# Reading a Basic Helical Surface: Worked Substitutions in a Three-Helix Minibinder

The surface covered here is a greasy strip edged with positive charge. On the target's helices, Ala11, Leu15 and Leu23 offer hydrophobic contact, Lys16, Arg27, Arg30 and Lys34 carry positive charge, and Glu12 is the lone acid. Arg18 adds another positive charge from a loop. The target is a glutamyl-tRNA amidotransferase from Candidatus Uhrbacteria, possibly only one domain of it.

Target sequence: MTLTEKITGDAEQALKSRDAFALGALRMIRAAFKNAEIEARQSLTDEQAQAIIASEVKKLRDSLEQFRAGGRADLAEKAEREIALLSAYLPAQMTEEEVRTAVVSKVAELGAGPSDAGQVTGALMKDLRGKADGGLVSKLVKEALG

The binder is a 66-residue minibinder. Its helix 1 and helix 3 supply most of the contacts.

Starting design, the first baseline: MSEEQAKSLVDRFIDEVSKSKDKEVFRRGKELLEEIFEELGGKFPQYRQYFIDMADDLVELYGLDQ

Predicted structure:
Amino acid sequence: MTLTEKITGDAEQALKSRDAFALGALRMIRAAFKNAEIEARQSLTDEQAQAIIASEVKKLRDSLEQFRAGGRADLAEKAEREIALLSAYLPAQMTEEEVRTAVVSKVAELGAGPSDAGQVTGALMKDLRGKADGGLVSKLVKEALG
Amino acid sequence: MSEEQAKSLVDRFIDEVSKSKDKEVFRRGKELLEEIFEELGGKFPQYRQYFIDMADDLVELYGLDQ
Repeated sequence: MTLTEKITGDAEQALKSRDAFALGALRMIRAAFKNAEIEARQSLTDEQAQAIIASEVKKLRDSLEQFRAGGRADLAEKAEREIALLSAYLPAQMTEEEVRTAVVSKVAELGAGPSDAGQVTGALMKDLRGKADGGLVSKLVKEALG
Repeated sequence: MSEEQAKSLVDRFIDEVSKSKDKEVFRRGKELLEEIFEELGGKFPQYRQYFIDMADDLVELYGLDQ
């Protein structure tokens, strides 16, 4: 079962159970999938669908920050619930400490020096496949290599 | 008509369409509910919006438009 098929099935279940919150969140994702399929002129791979969900979660986190700064606790709480629901479709995200451990291990594996930051970052992003923020990985690689 | 009766009509519409996935069941049910909410003259706007949203979701999920 593809990720796209799972999202559609969960949206159908949300409609049947009258779960308006889940249905609204999944409707947003399905709209993003349709737009991406039109642009790509083909069905999405699981990696593409996952990237879209991750992008929507990032937008929600940015909005959450703005809602908190603006004192909108009601909108912040809604955004938090949306993030939690949609994040369940993504691989478990690594903590900063888990990313740091992976960075140290990869540096040792490659015998990397300060001039190899791009190589280390590229290899890590391949290994981590959307489990970690690229900016965090790049930052921690630079810190590890000095 | 009570608030609960308005919600029940929409819920029955959703249930019947979800079960049958039939375009004619959807079209007839939608027309009936549109007439009912028009006769209500703006009463229960949250249930009219609920009906509109659910009808849109039914179309999108089951391909019930032409």

In this design, the binder's Asp11, Ile14, Asp15 and Tyr50 gather around target Arg18. Met54, Asp57, Leu58 and Leu61 meet the greasy strip, Glu60 faces Arg30 and Lys34, and Tyr62 meets Glu12. Lys21, in a loop, sits close to the like-charged Lys16.

Every structure and every outcome below was computed from modelled interfaces; none was measured in an experiment.

## 1. Asp15 to Asn with Asp57 to His

Q: In helix 1, Asp15 forms a salt bridge with target Arg18. In helix 3, Asp57 packs against Leu23 and forms a salt bridge with Arg27. What happens when the mutant carries Asn15 and His57?

A: The pair is predicted to impair binding severely, so the baseline stays. The model gives no reliable placement for either new side chain. Both substitutions remove a negative charge that faces an arginine, which probably contributes, though the two effects cannot be separated.

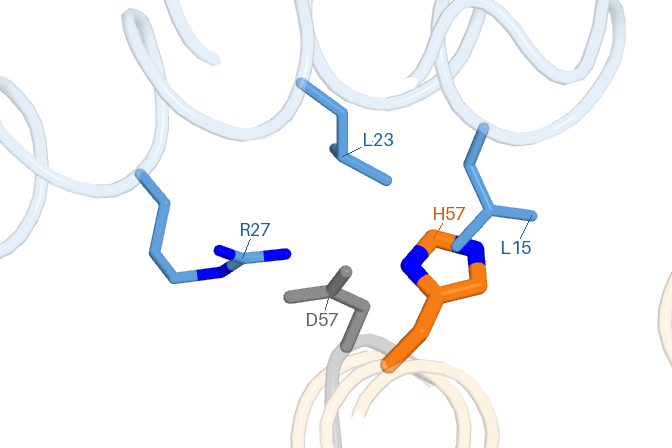
Asp57 to His, with the old side chain in gray, the new one in orange and target residues Leu15, Leu23 and Arg27 in blue, the variant being laid onto the earlier design's pose. Throughout, dashed lines are the polar contacts of just the one model drawn; the description keeps to bonds found in a majority of the models.

## 2. Asp53 to Leu

Q: Asp53 lies in helix 3 and has no steady contact with the target. Does replacing it with Leu matter?

A: It does: the mutant scores below the baseline, which is kept. No dependable pose comes with it, and the contacts do not explain the result. One possibility is that losing a negative charge is unhelpful beside so basic a surface.

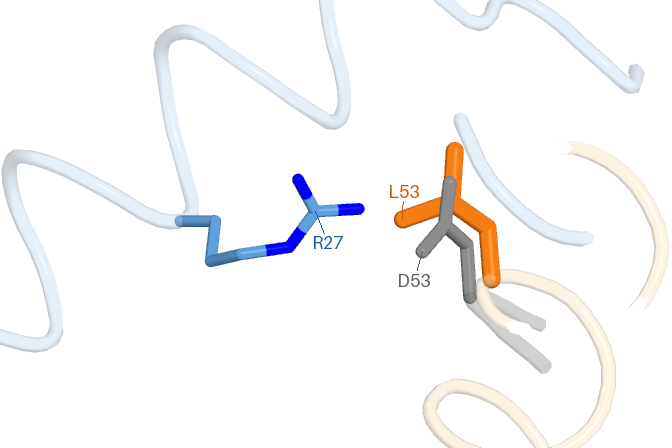
Asp53 to Leu, laid onto the earlier design's pose, with target residue Arg27.

## 3. Ile14 to Ser with Tyr50 to Gln

Q: Ile14 in helix 1 packs against target Arg18, and Tyr50 in helix 3 hydrogen-bonds to the same arginine. How does a mutant with Ser14 and Gln50 compare?

A: It scores far below the baseline, which remains in place. Neither new residue can be placed with confidence. Ser is much smaller and more polar than Ile, so lost packing is a plausible cause, but this double mutant cannot say which substitution does the harm.

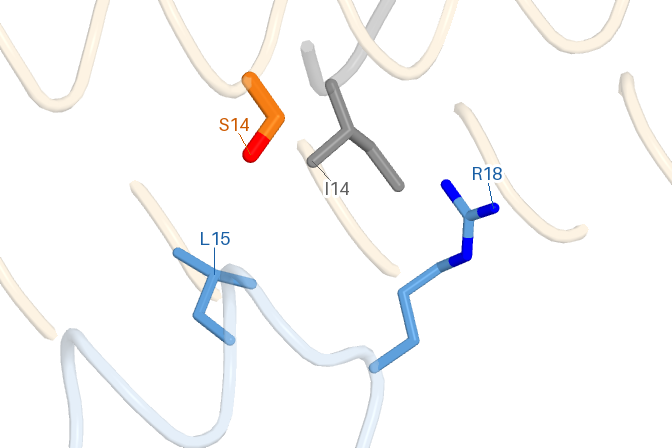
Ile14 to Ser, with target residues Leu15 and Arg18.

## 4. Lys21 to Asn with Glu60 to Ala

Q: Lys21, in a loop, sits near target Lys16, a pairing of like charges. Glu60 in helix 3 forms salt bridges with Arg30 and Lys34 and packs against Lys34. What is the result of Asn21 together with Ala60?

A: The modelled interaction gets much weaker, and the baseline is unchanged. The new contacts cannot be read from an uncertain pose. Ala60 has no charge to offer two basic partners, which may outweigh any relief from removing Lys21; the pair was not split.

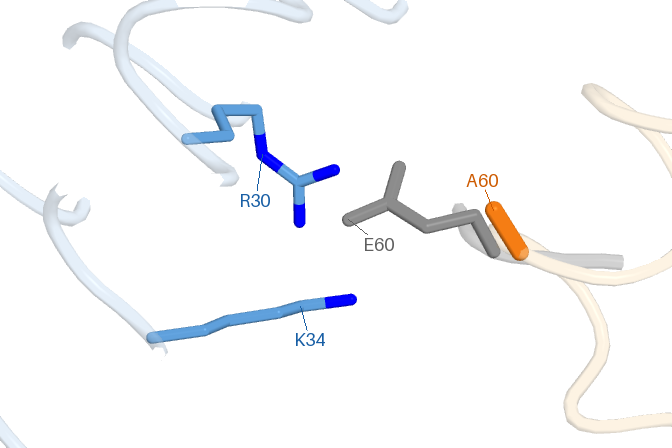
Glu60 to Ala, laid onto the earlier design's pose, with target residues Arg30 and Lys34.

## 5. Asp11 to Glu with Tyr62 to Arg

Q: Asp11 in helix 1 meets target Arg18 twice, through a hydrogen bond from its backbone and a salt bridge from its side chain. Tyr62 in helix 3 hydrogen-bonds to Glu12 and packs against it. Glu11 keeps the negative charge, and Arg62 brings a positive one toward an acid. Is the mutant an improvement?

A: No, it is computed to be strongly unfavorable, and the baseline carries on. There is no trustworthy pose to inspect. Simple charge matching would not forecast this loss, and the contacts do not reveal which substitution causes it.

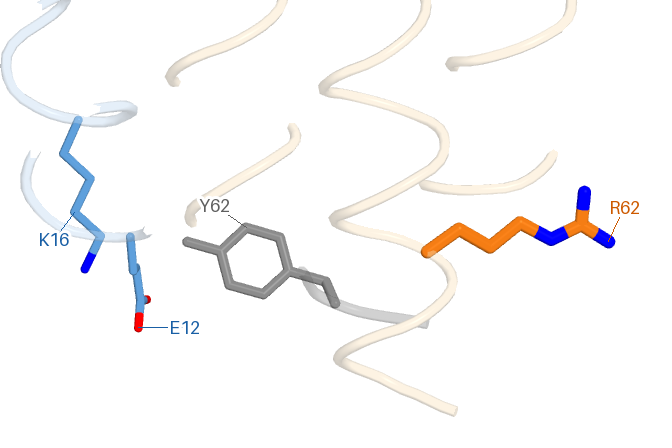
Tyr62 to Arg, laid onto the earlier design's pose, with target residues Glu12 and Lys16.

## 6. Leu58 to Tyr

Q: Leu58 in helix 3 packs against target Leu15. Can the larger, aromatic Tyr take over?

A: This single substitution is predicted to weaken binding greatly, so Leu58 stays. The model cannot settle the mutant into a convincing pose. Tyr is bulkier than Leu and carries a polar hydroxyl, so it may be a poor fit beside Leu15.

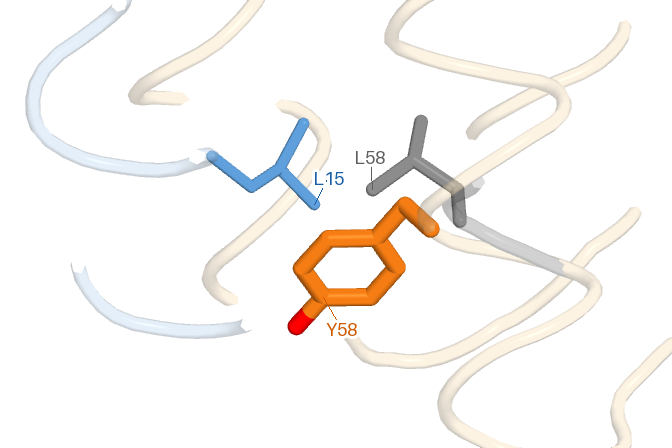
Leu58 to Tyr, with target residue Leu15.

## 7. Ile14 to Leu with Asp57 to Glu

Q: Both substitutions are conservative. Ile14 packs against target Arg18, while Asp57 packs against Leu23 and forms a salt bridge with Arg27. Do Leu14 and Glu57 preserve the interface?

A: Not according to the model: the mutant scores below the baseline, which is retained. Its pose is too uncertain to show what the new side chains touch. Greasy character and charge are both kept, so a change in side-chain shape or length is the likelier trouble, at one position or both.

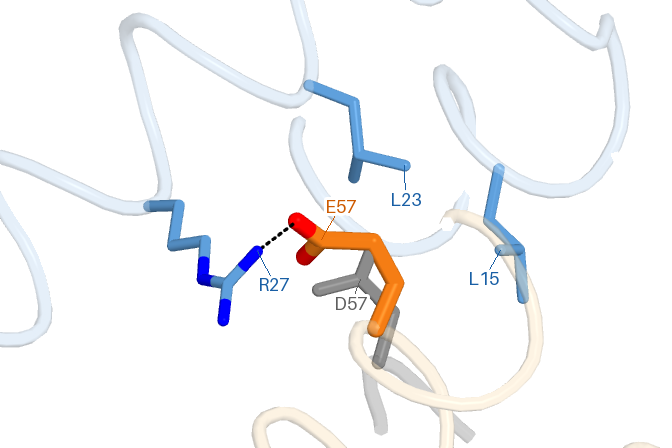
Asp57 to Glu, with target residues Leu15, Leu23 and Arg27.

## 8. Leu61 to Gln with Tyr62 to Leu

Q: These neighbors sit in helix 3. Leu61 packs against target Ala11 and Leu15; Tyr62 packs against Glu12 and hydrogen-bonds to it. What follows when they become Gln61 and Leu62?

A: Binding is predicted to be impaired by a wide margin, and the baseline holds. No new contacts can be assigned confidently. The mutant puts a polar side chain against greasy residues and a greasy one against an acid, a likely mismatch, although the two shares are unknown.

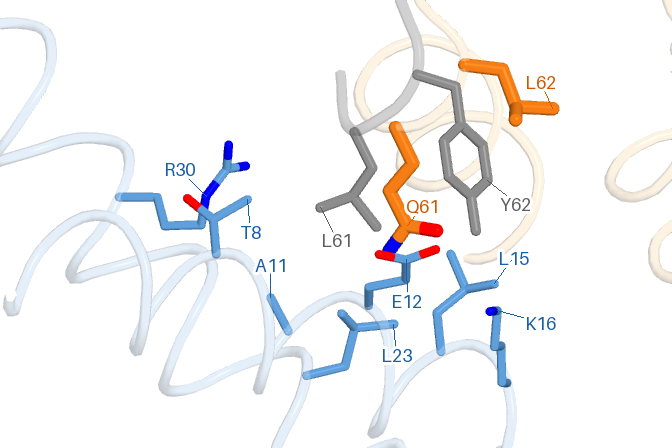
Leu61 to Gln and Tyr62 to Leu, laid onto the earlier design's pose, with target residues including Ala11, Glu12 and Leu15.

## 9. Asp57 to Ala

Q: Asp57 packs against target Leu23 and has a salt bridge with Arg27. What does the small, uncharged Ala do here?

A: The substitution is computed to be favorable, and Ala57 enters the baseline. It packs against both Leu23 and Arg27. The binder's Glu60 gains a salt bridge with Arg27, while Tyr62 loses its hydrogen bond to Glu12. A plausible reading is that a small side chain suits this spot while Glu60 supplies the charge that Arg27 needs.

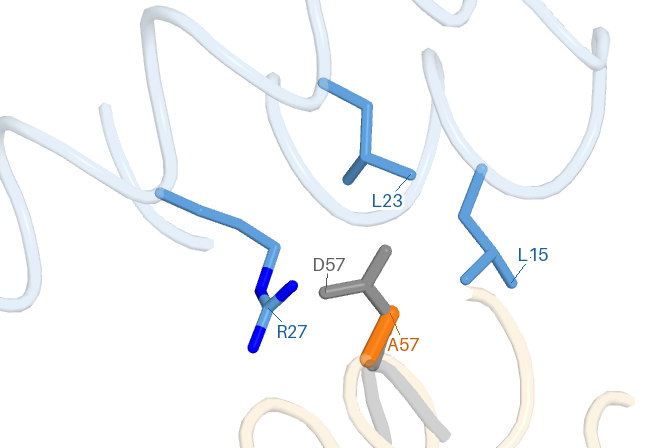
Asp57 to Ala, with target residues Leu15, Leu23 and Arg27.

## 10. Asp11 to Tyr with Ile14 to Gln

Q: In the current baseline, Asp11 keeps its backbone hydrogen bond and salt bridge with target Arg18 and also packs against it. Ile14 packs against Leu15 and Arg18. How does a mutant with Tyr11 and Gln14 fare?

A: It falls far below the baseline, so neither substitution is kept. The model offers no clear pose. Tyr cannot replace the negative charge facing Arg18, and Gln is more polar than Ile; either loss, or both, could be responsible.

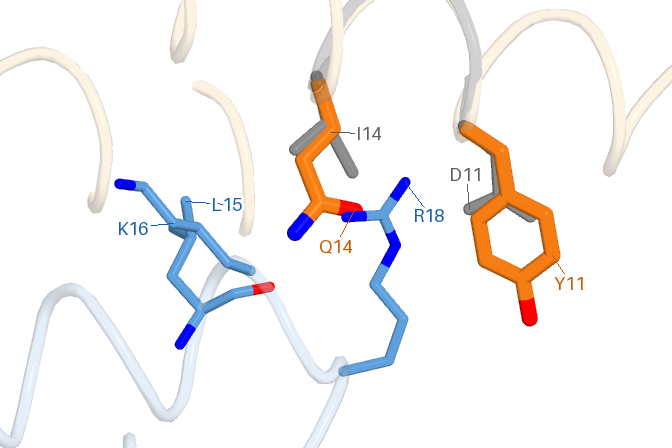
Asp11 to Tyr and Ile14 to Gln, laid onto the earlier design's pose, with target residues Leu15, Lys16 and Arg18.

## 11. Ala57 to Asn with Glu60 to Leu

Q: Ala57 packs against target Leu23 and Arg27. Glu60 now forms salt bridges with Arg27, Arg30 and Lys34. What do Asn57 and Leu60 change?

A: The modelled interaction becomes far weaker, leaving the baseline as it was. Neither replacement has a reliable set of contacts. Leu60 cannot answer three positive charges, which is probably costly, though Asn57 may add to the damage.

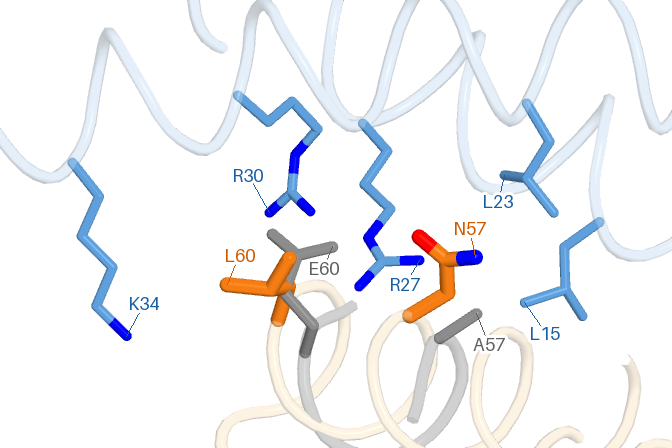
Ala57 to Asn and Glu60 to Leu, with target residues Leu15, Leu23, Arg27, Arg30 and Lys34.

## 12. Ala57 to Leu

Q: Ala57 already touches Leu23 and Arg27 on the target. Would a larger greasy side chain do more?

A: Here bigger is not better: the mutant is predicted to bind much more weakly, and Ala57 stays. A dependable pose is again missing. Because this substitution was made alone, the loss belongs to Leu57, perhaps because the space that accepts Ala is too tight for it.

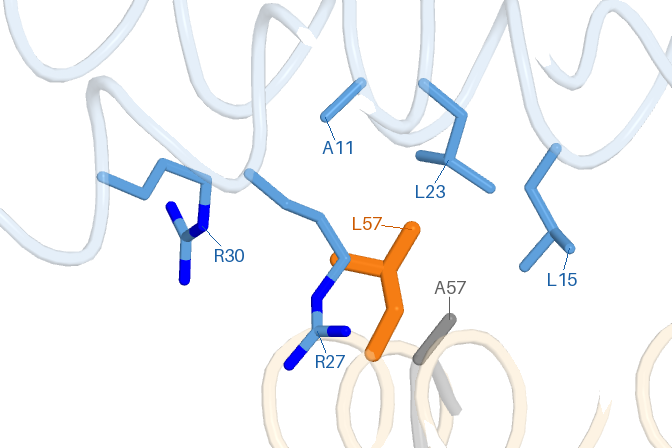
Ala57 to Leu, with target residues Ala11, Leu15, Leu23, Arg27 and Arg30.

## 13. Leu32 to Glu with Leu58 to Met

Q: Leu32 in helix 2 has no steady target contact. Leu58 in helix 3 packs against target Leu15. Does the mutant with Glu32 and Met58 rise or fall?

A: It scores above the baseline, and both substitutions are carried forward. Met58 still packs against Leu15, while Glu32 makes no steady contact. Elsewhere, the binder's Ser18 now packs against Lys16, Lys21 forms a salt bridge with Glu12, and Tyr62 regains its hydrogen bond to Glu12; Leu61 stops packing against Glu12. Met plausibly works because it remains greasy, but the gain cannot be divided between the two changes.

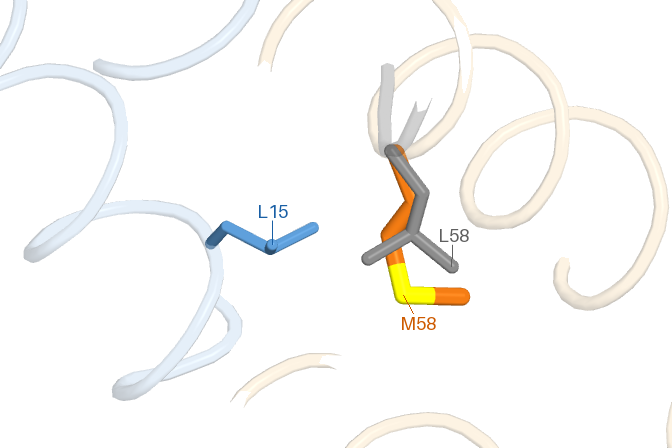
Leu58 to Met, with target residue Leu15.

## 14. Asp11 to Tyr with Glu60 to Thr

Q: Asp11 holds target Arg18 through its backbone hydrogen bond, packing and a salt bridge. Glu60 has salt bridges with Arg27, Arg30 and Lys34. Can Tyr11 and Thr60 stand in?

A: They are computed to be highly unfavorable together, and the baseline keeps both acids. The new side chains have no confident placement. Both substitutions discard negative charge opposite basic residues, the likeliest shared weakness, but their separate costs are unresolved.

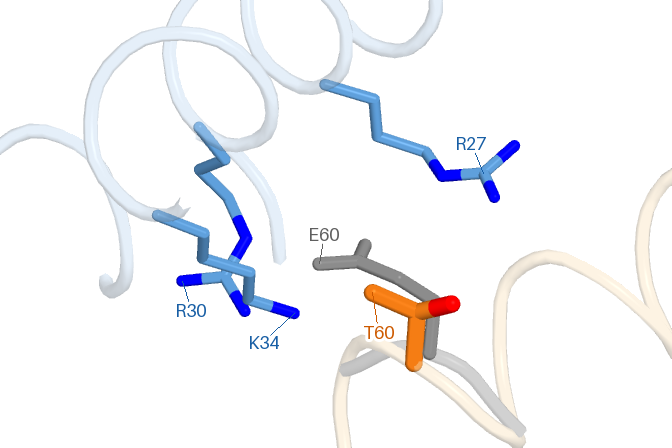
Glu60 to Thr, laid onto the earlier design's pose, with target residues Arg27, Arg30 and Lys34.

## 15. Tyr50 to Phe with Leu61 to Arg

Q: Tyr50 now makes only marginal contact with target Arg18. Leu61 packs against Ala11, Leu15 and Arg30. What is the effect of Phe50 and Arg61?

A: The mutant is predicted to impair binding heavily, so the baseline stands. Its contacts cannot be judged from the uncertain pose. Arg61 would bring positive charge to a greasy patch that also includes Arg30, a reasonable suspect, though Phe50 was not tested separately.

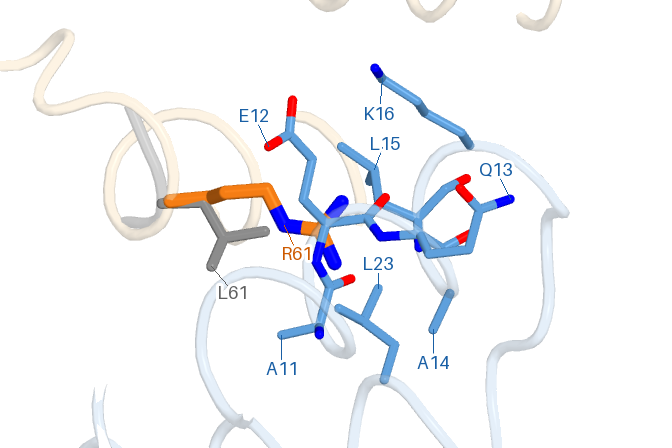
Leu61 to Arg, laid onto the earlier design's pose, with target residues including Ala11, Leu15 and Lys16.

## 16. Ser8 to Ala with Tyr50 to Gln

Q: Ser8 in helix 1 has no steady target contact, and Tyr50 in helix 3 only grazes Arg18. What do Ala8 and Gln50 bring?

A: Together they are predicted to improve binding, and both join the baseline. Ala8 still has no steady contact, and Gln50 touches Arg18 as lightly as Tyr50 did. The binder's Met54 gains packing against Arg18, while Tyr62 no longer packs against Leu15. These shifts do not clearly explain the gain or show which substitution earns it. They do show that Gln50 can be tolerated in this background, which casts more suspicion on Ser14 in the third mutant.

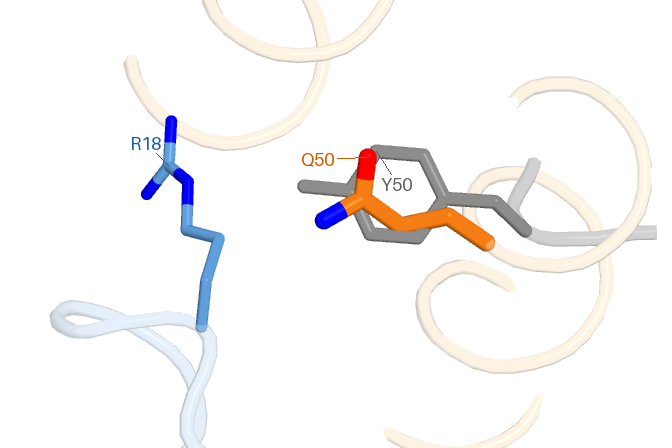
Tyr50 to Gln, with target residue Arg18.

## The final design

This last mutant is the overall best. It combines Ser8 to Ala, Leu32 to Glu, Tyr50 to Gln, Asp57 to Ala and Leu58 to Met, and it scores far above the starting design, with a confidently predicted interface.

Final design: MSEEQAKALVDRFIDEVSKSKDKEVFRRGKEELEEIFEELGGKFPQYRQQFIDMADAMVELYGLDQ

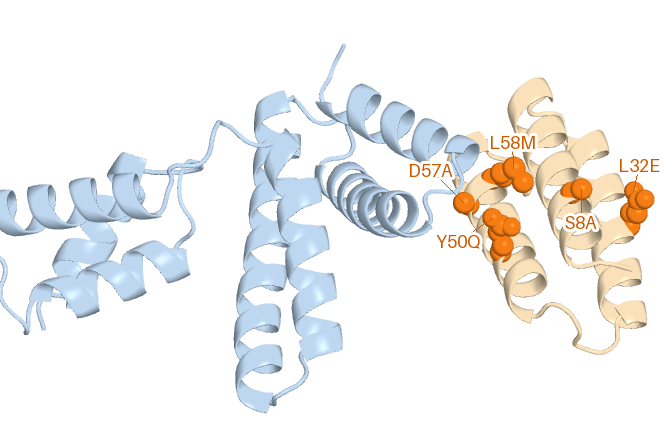
The whole final complex, with the target in pale blue, the binder in pale orange and the side chains that differ from the start shown as orange spheres.

## What this target wants from a binder

The predictions favor acids facing the target's basic residues. Glu60 is the broadest example, reaching Arg27, Arg30 and Lys34; Ala, Leu and Thr there all appear in much weaker mutants, each with a second substitution. Asp11 and Asp15 serve Arg18 in the same way. Charge may not be enough at position 11, since Glu also appears in a losing pair.

Along the greasy strip, position 58 favors an unbranched Met or the original Leu over Tyr, which fails alone. Leu61 is best left hydrophobic: Gln and Arg both occur in poor pairs. Ile14 also looks worth keeping, as Ser, Gln and even Leu accompany losses, and Met54 gives useful contact with Leu15, Arg18 and Leu23.

Position 57 wants a small side chain. Ala improves on Asp and Leu is much worse, both as single substitutions, while His, Glu and Asn appear only in losing pairs. Near Glu12, the predictions support keeping Tyr62, and Lys21 can supply a matching positive charge.

The main things to avoid are removing acids that face arginine or lysine, placing polar or positive groups against the greasy strip, and adding bulk at position 57. Positions without steady contact still deserve care: Asp53 to Leu is unfavorable alone, while Ala8 and Glu32 arrive in favorable pairs whose credit remains shared.